User: Which surface of the target does the binder cover? The target is a Panacea domain-containing protein from Eikenella.

Target sequence: MNDLAYVMAYFCKNYPHKNEISNARLTKMVYLADLFSIETRNIPITKIRWYFDNYGPYVDSIKNEAENNSIFKAIDDETIYGTPKLQIKLADNSLNLSNQSRDYDYILDKVIQETKHLNWNDFIRYVYNTNPVKQGHRYSYLNLNSAENHSKP

Starting 67-residue minibinder: MKTADEILKAFIKWLKENGKMGELVKFSDSDDEEALKKLFKDFYPEDMSDKDVELIIASAVHLIKYQ

Reply: Binder helix 4 lies across target Y55, W120, I124 and Y128, helix 1 rests against target Y81, and the binder's middle reaches target N54 and R138. The structures and all effects on binding are computational predictions, not measurements.

User: Binder H62 touches target Y55, W120 and I124. How would you describe the impact of H62D on binding?

Reply: Positive, most likely, and this mutant becomes the working design. D62 keeps the W120 and I124 contacts, adding a salt bridge to target K28 and a hydrogen bond to target Y128. A carboxylate probably suits these two donors better than histidine does.

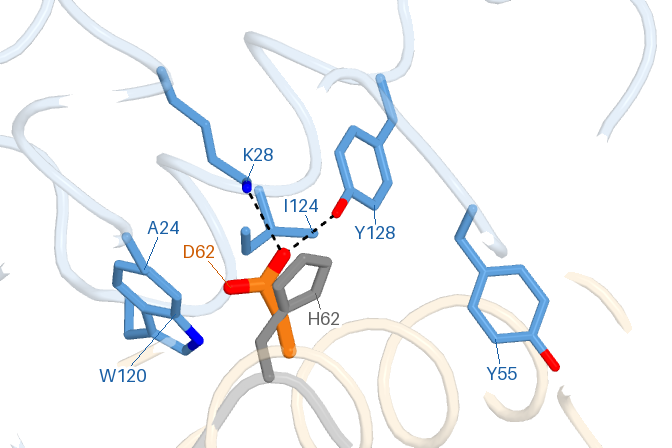
H62D near target K28, W120, I124 and Y128, with the old side chain gray, the new one orange and target residues blue. Only one of the repeated predictions is pictured each time, with dashes for its possible hydrogen bonds; the text goes by what most predictions agree on, which may be fewer bonds.

User: Binder D5 hydrogen-bonds to target Y81 and rests against it. Would D5L impair recognition?

Reply: Yes, severely, by prediction. The mutant finds no reliable placement, so its contacts cannot be read. Leucine cannot make that hydrogen bond, which may contribute.

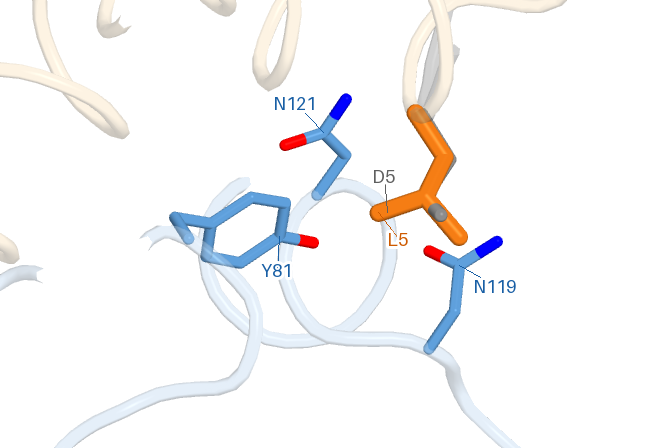
D5L beside target Y81, N119 and N121.

User: Binder L8 also leans on target Y81. Does L8H favour binding or disfavour it?

Reply: It is predicted to disfavour it. The binder shifts, H8 meets target R125, and binder D5 leaves Y81. Leucine may help hold helix 1 in position.

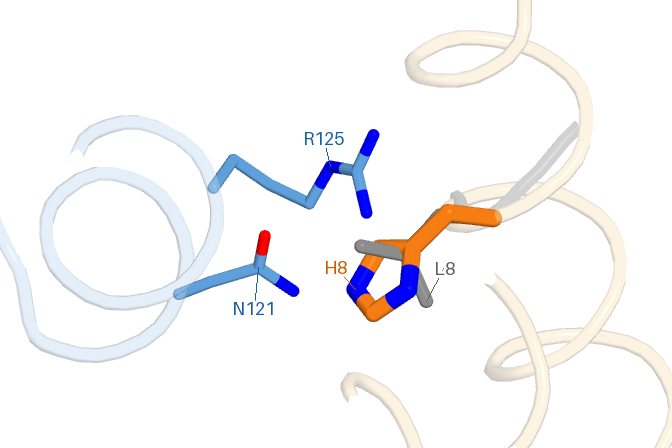
L8H near target N121 and R125, with the old binder laid onto the new pose.

User: The backbone of binder A4 hydrogen-bonds to target N121. Does binding survive A4N intact?

Reply: Yes, and predicted binding improves greatly, so the working design gains A4N. N4 only grazes target N121 and R125, which hardly explains the gain. It may be indirect: binder L55 now meets N121, and binder K65 forms a salt bridge with target D53.

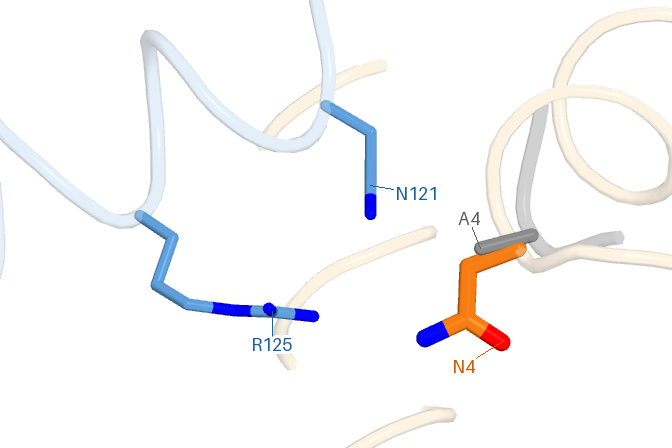
A4N beside target N121 and R125.

User: Binder Y66 touches target A24, D53 and Y58, hydrogen-bonding to D53 and, through its backbone, target N23. How does Y66H compare with the working design?

Reply: It is expected to bind far more weakly. H66 keeps both hydrogen bonds but loses its packing on A24 and D53, while binder S28 leaves target Y55. The smaller ring may fit less snugly in this setting.

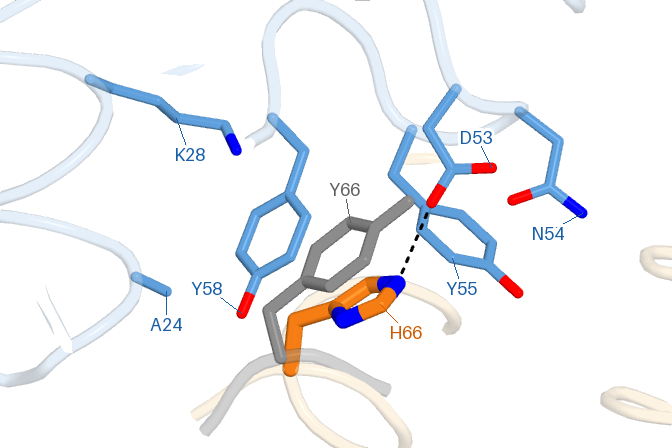
Y66H among target A24, D53, Y55 and Y58.

User: Binder S28 hydrogen-bonds to target N54, Y55 and Y139. What is the impact of S28Y?

Reply: Strongly negative, most likely. Y28 lies against N54 and Y55, but binder A58 and V61 each lose a contact there. The bulky ring probably crowds helix 4.

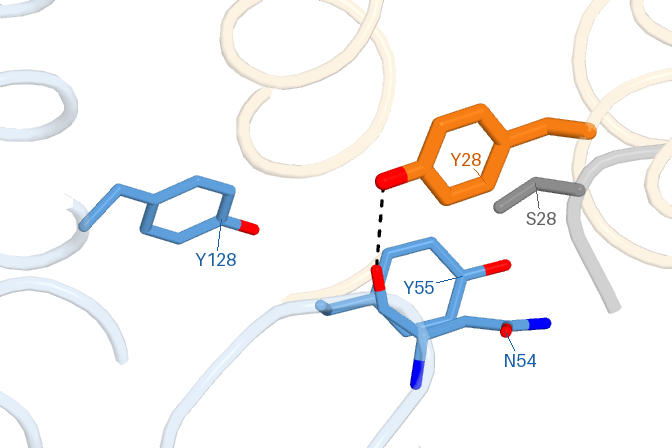
S28Y beside target N54 and Y55.

User: Binder D5 currently contacts target Y81 and N119. D5E would impair recognition. True?

Reply: True, and the predicted loss is large. E5 keeps both partners and adds a hydrogen bond to the target N121 backbone, yet the distant salt bridge from binder K65 disappears. The extra length may nudge the whole binder.

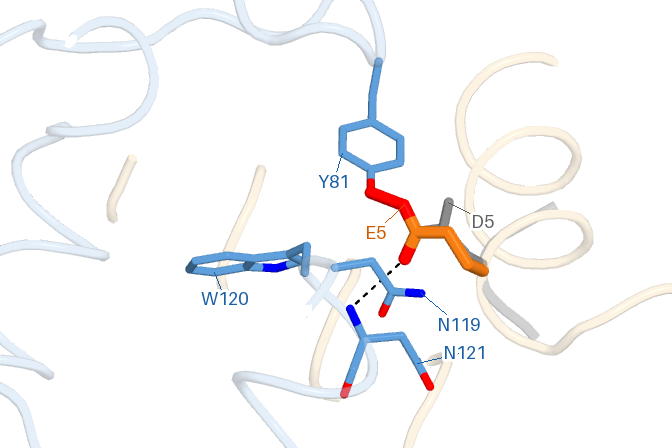
D5E near target Y81, N119 and N121.

User: Binder K9 lies against target Y81. Is K9E favourable or unfavourable?

Reply: Very unfavourable in the prediction. E9 still touches Y81, but binder D5 loses its hydrogen bond to it. A second negative charge one turn from D5 may unsettle this patch.

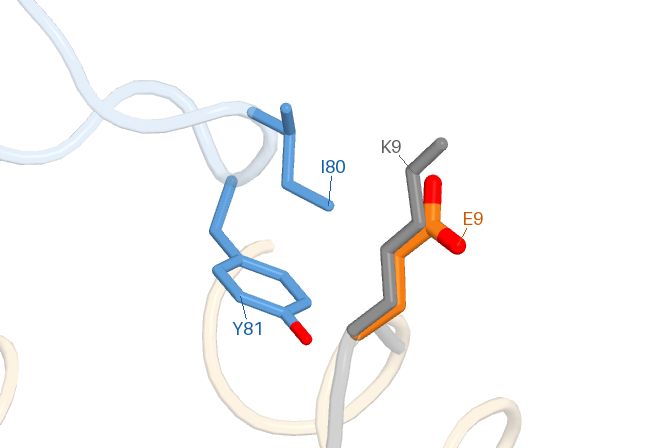
K9E beside target I80 and Y81.

User: With A4N in place, binder L8 still touches target Y81. Does binding survive L8H now?

Reply: No, computed binding weakens sharply, and no trustworthy pose emerges. Both histidine mutants suggest that a polar ring suits this position poorly.

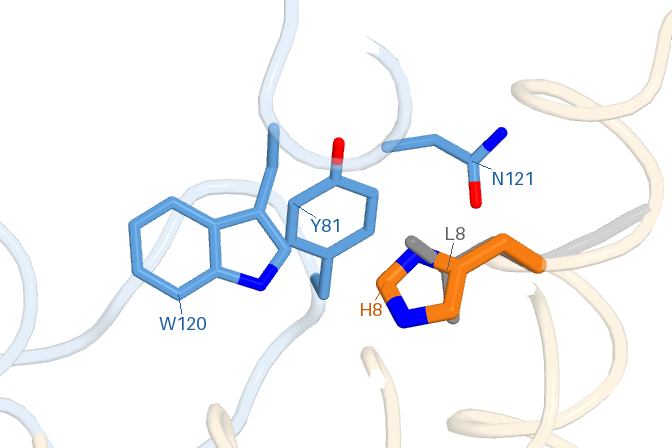
L8H near target Y81, W120 and N121, with the mutant laid onto the earlier design's pose.

User: Binder L63 nestles against target Y81 and W120. Describe how L63N binds compared with the working design.

Reply: Much more weakly, by prediction. N63 keeps W120 and hydrogen-bonds to target T83, but loses Y81. A polar amide is probably a poor substitute for leucine between two aromatic rings.

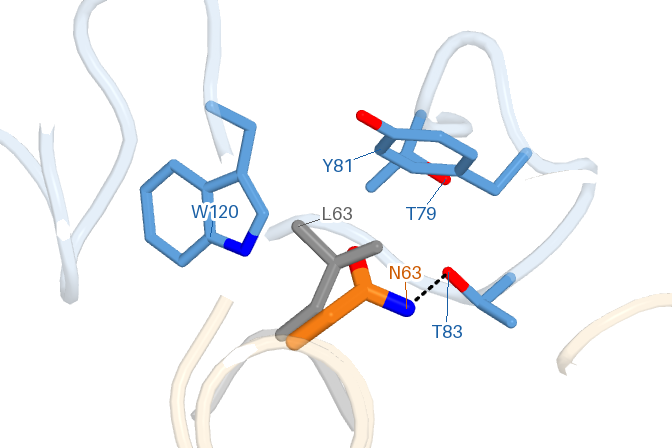
L63N among target Y81, T83 and W120.

User: Binder D62 pairs with target K28 and Y128 and touches target I124. What impact does D62M have?

Reply: A large negative one, most likely. M62 packs against target Y55, W120, I124 and Y128 but forfeits the salt bridge and hydrogen bond. As with histidine, nonpolar contact apparently cannot match the carboxylate.

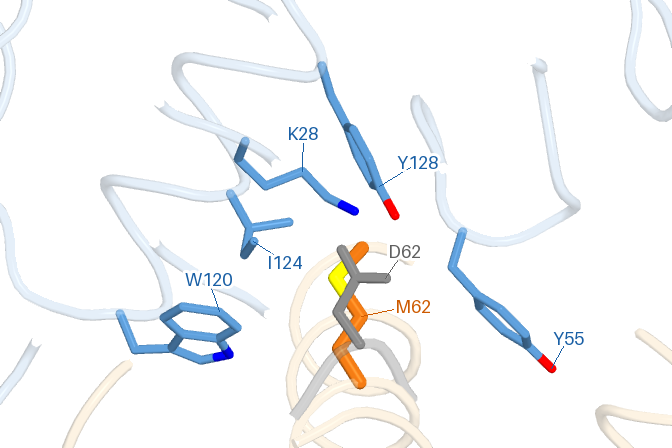
D62M among target K28, Y55, W120, I124 and Y128.

User: Binder D31 forms a salt bridge with target R138, binder L36 grazes target Y55, and binder Y66 hydrogen-bonds to target D53. Would D31Y, L36F and Y66F together impair recognition?

Reply: Yes, predicted recognition falls steeply. Y31 replaces the salt bridge with packing and a hydrogen bond, F36 remains peripheral, and F66 loses target D53 and A24. The lost polar pairings may matter, but no single mutation can be blamed.

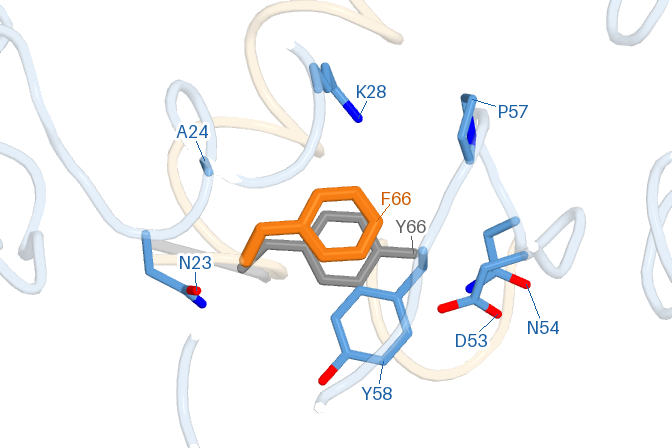
Y66F near target A24, D53 and Y58.

User: Returning to binder L8 and its contact with target Y81, does L8I favour binding?

Reply: It strongly disfavours modelled binding. I8 keeps Y81 and adds target N121, so the contacts explain little. Leucine's shape may matter, and isoleucine's branching near the backbone is less suited to helices.

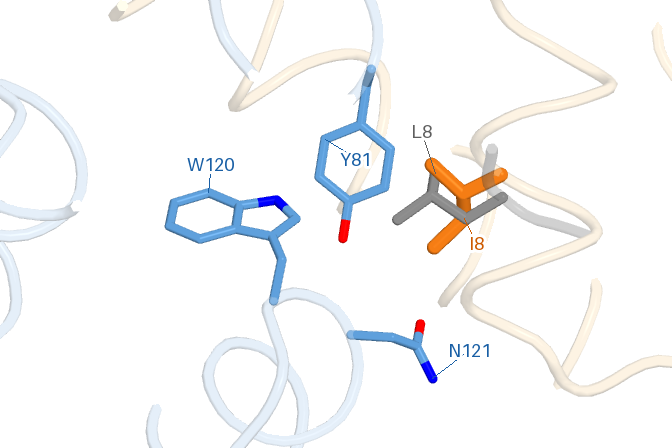
L8I near target Y81, W120 and N121.

User: Binder S28 bonds to target N54, Y55 and Y139, binder K51 has no lasting target contact, and binder I57 skims Y55. Does binding survive S28A, K51D and I57Y together?

Reply: Yes, it is predicted to improve, and all three join the working design. A28 hydrogen-bonds to N54 through its backbone, D51 has no lasting partner, and Y57 packs against Y55. A small residue at 28 may leave room for the new ring, though the credit cannot be divided.

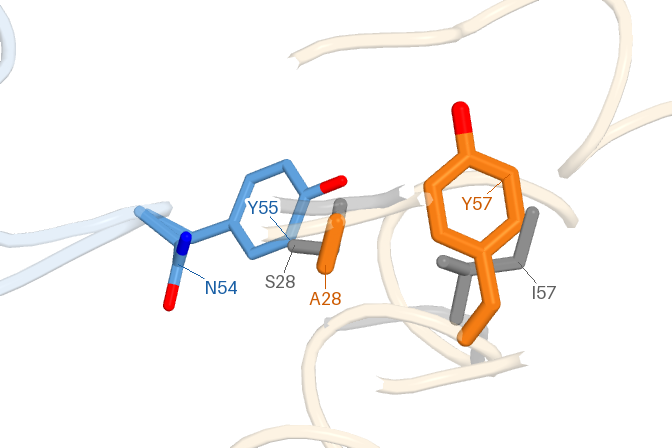
S28A and I57Y beside target N54 and Y55.

User: Binder D5 touches target N119, binder L36 grazes target Y55, and binder L55 rests on target N121, I124 and R125. How does the D5T, L36M and L55D mutant compare?

Reply: Its expected binding is far weaker. T5 hydrogen-bonds to N119, M36 stays marginal, and D55 gains a salt bridge with R125 but loses I124. Lost hydrophobic packing or the missing aspartate at 5 could be responsible.

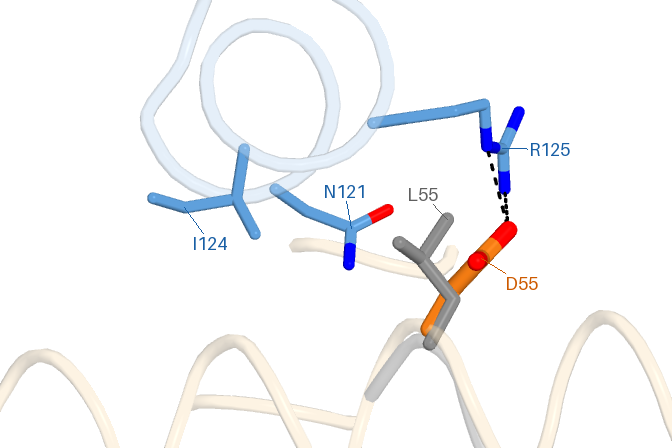
L55D beside target N121, I124 and R125.

User: Binder Y66 still contacts target N23, A24, D53 and Y58. What is the impact of Y66H on this working design?

Reply: Negligible, most likely, so tyrosine stays. H66 keeps both hydrogen bonds and Y58, and this time A24 too. Tolerance of histidine seems to depend on the surrounding residues.

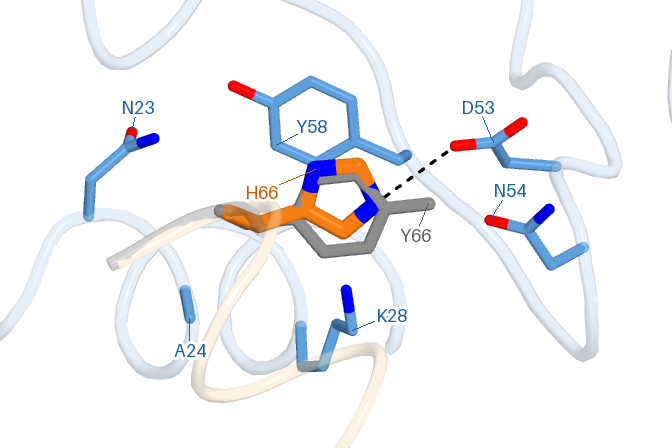
Y66H among target N23, A24, D53 and Y58.

User: Binder D29 hydrogen-bonds to target N54, binder D31 pairs with target R138, and binder A58 touches target Y55. D29T, D31M and A58F together would impair recognition. True?

Reply: True, with a large predicted loss. T29 trades N54 for target Y139, M31 packs on R138 without a salt bridge, and F58 adds target Y128 while binder V61 loses Y55. Lost charges or crowding could each explain it.

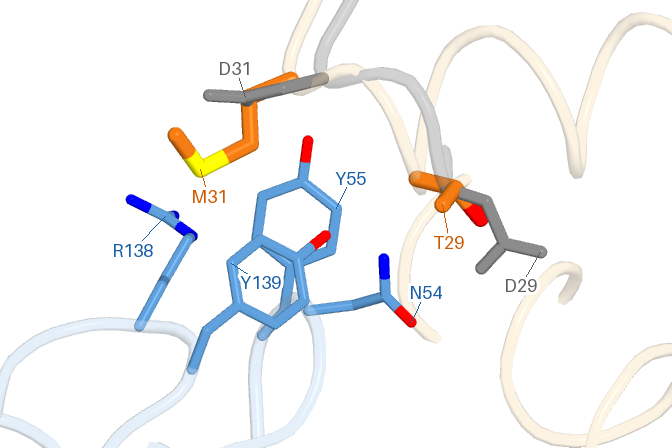
D31M and D29T near target N54, Y55, R138 and Y139.

User: Which design is best overall?

Reply: The one carrying A4N, S28A, K51D, I57Y and H62D. It is predicted to bind far better than the start, with a confidently modelled interface.

Final sequence: MKTNDEILKAFIKWLKENGKMGELVKFADSDDEEALKKLFKDFYPEDMSDDDVELIYASAVDLIKYQ

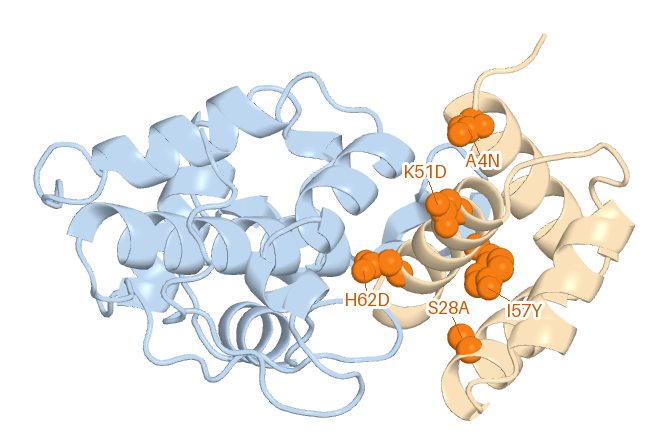
The final complex, target pale blue and binder pale orange, with side chains that differ from the start as orange spheres.

User: What does this target want from a binder?

Reply: The predictions favour helix 4 as the main contact, with aspartate at 62 facing target K28 and Y128, leucine at 63 against target Y81 and W120, and a hydrogen-bonding ring at 66 near target D53, most dependably tyrosine. On helix 1 they favour N4, D5, L8 and K9, where even conservative changes at 5 and 8 cost heavily.

Evidence from combined mutations is less certain, but supports a small binder residue at 28, tyrosine at 57 against target Y55, leucine at 55 against target I124, and aspartate at 31 for target R138. The predictions argue against bulk at 28, negative charge at 9, polar replacements at 8 and 63, and trading the salt bridge at 62 for more packing.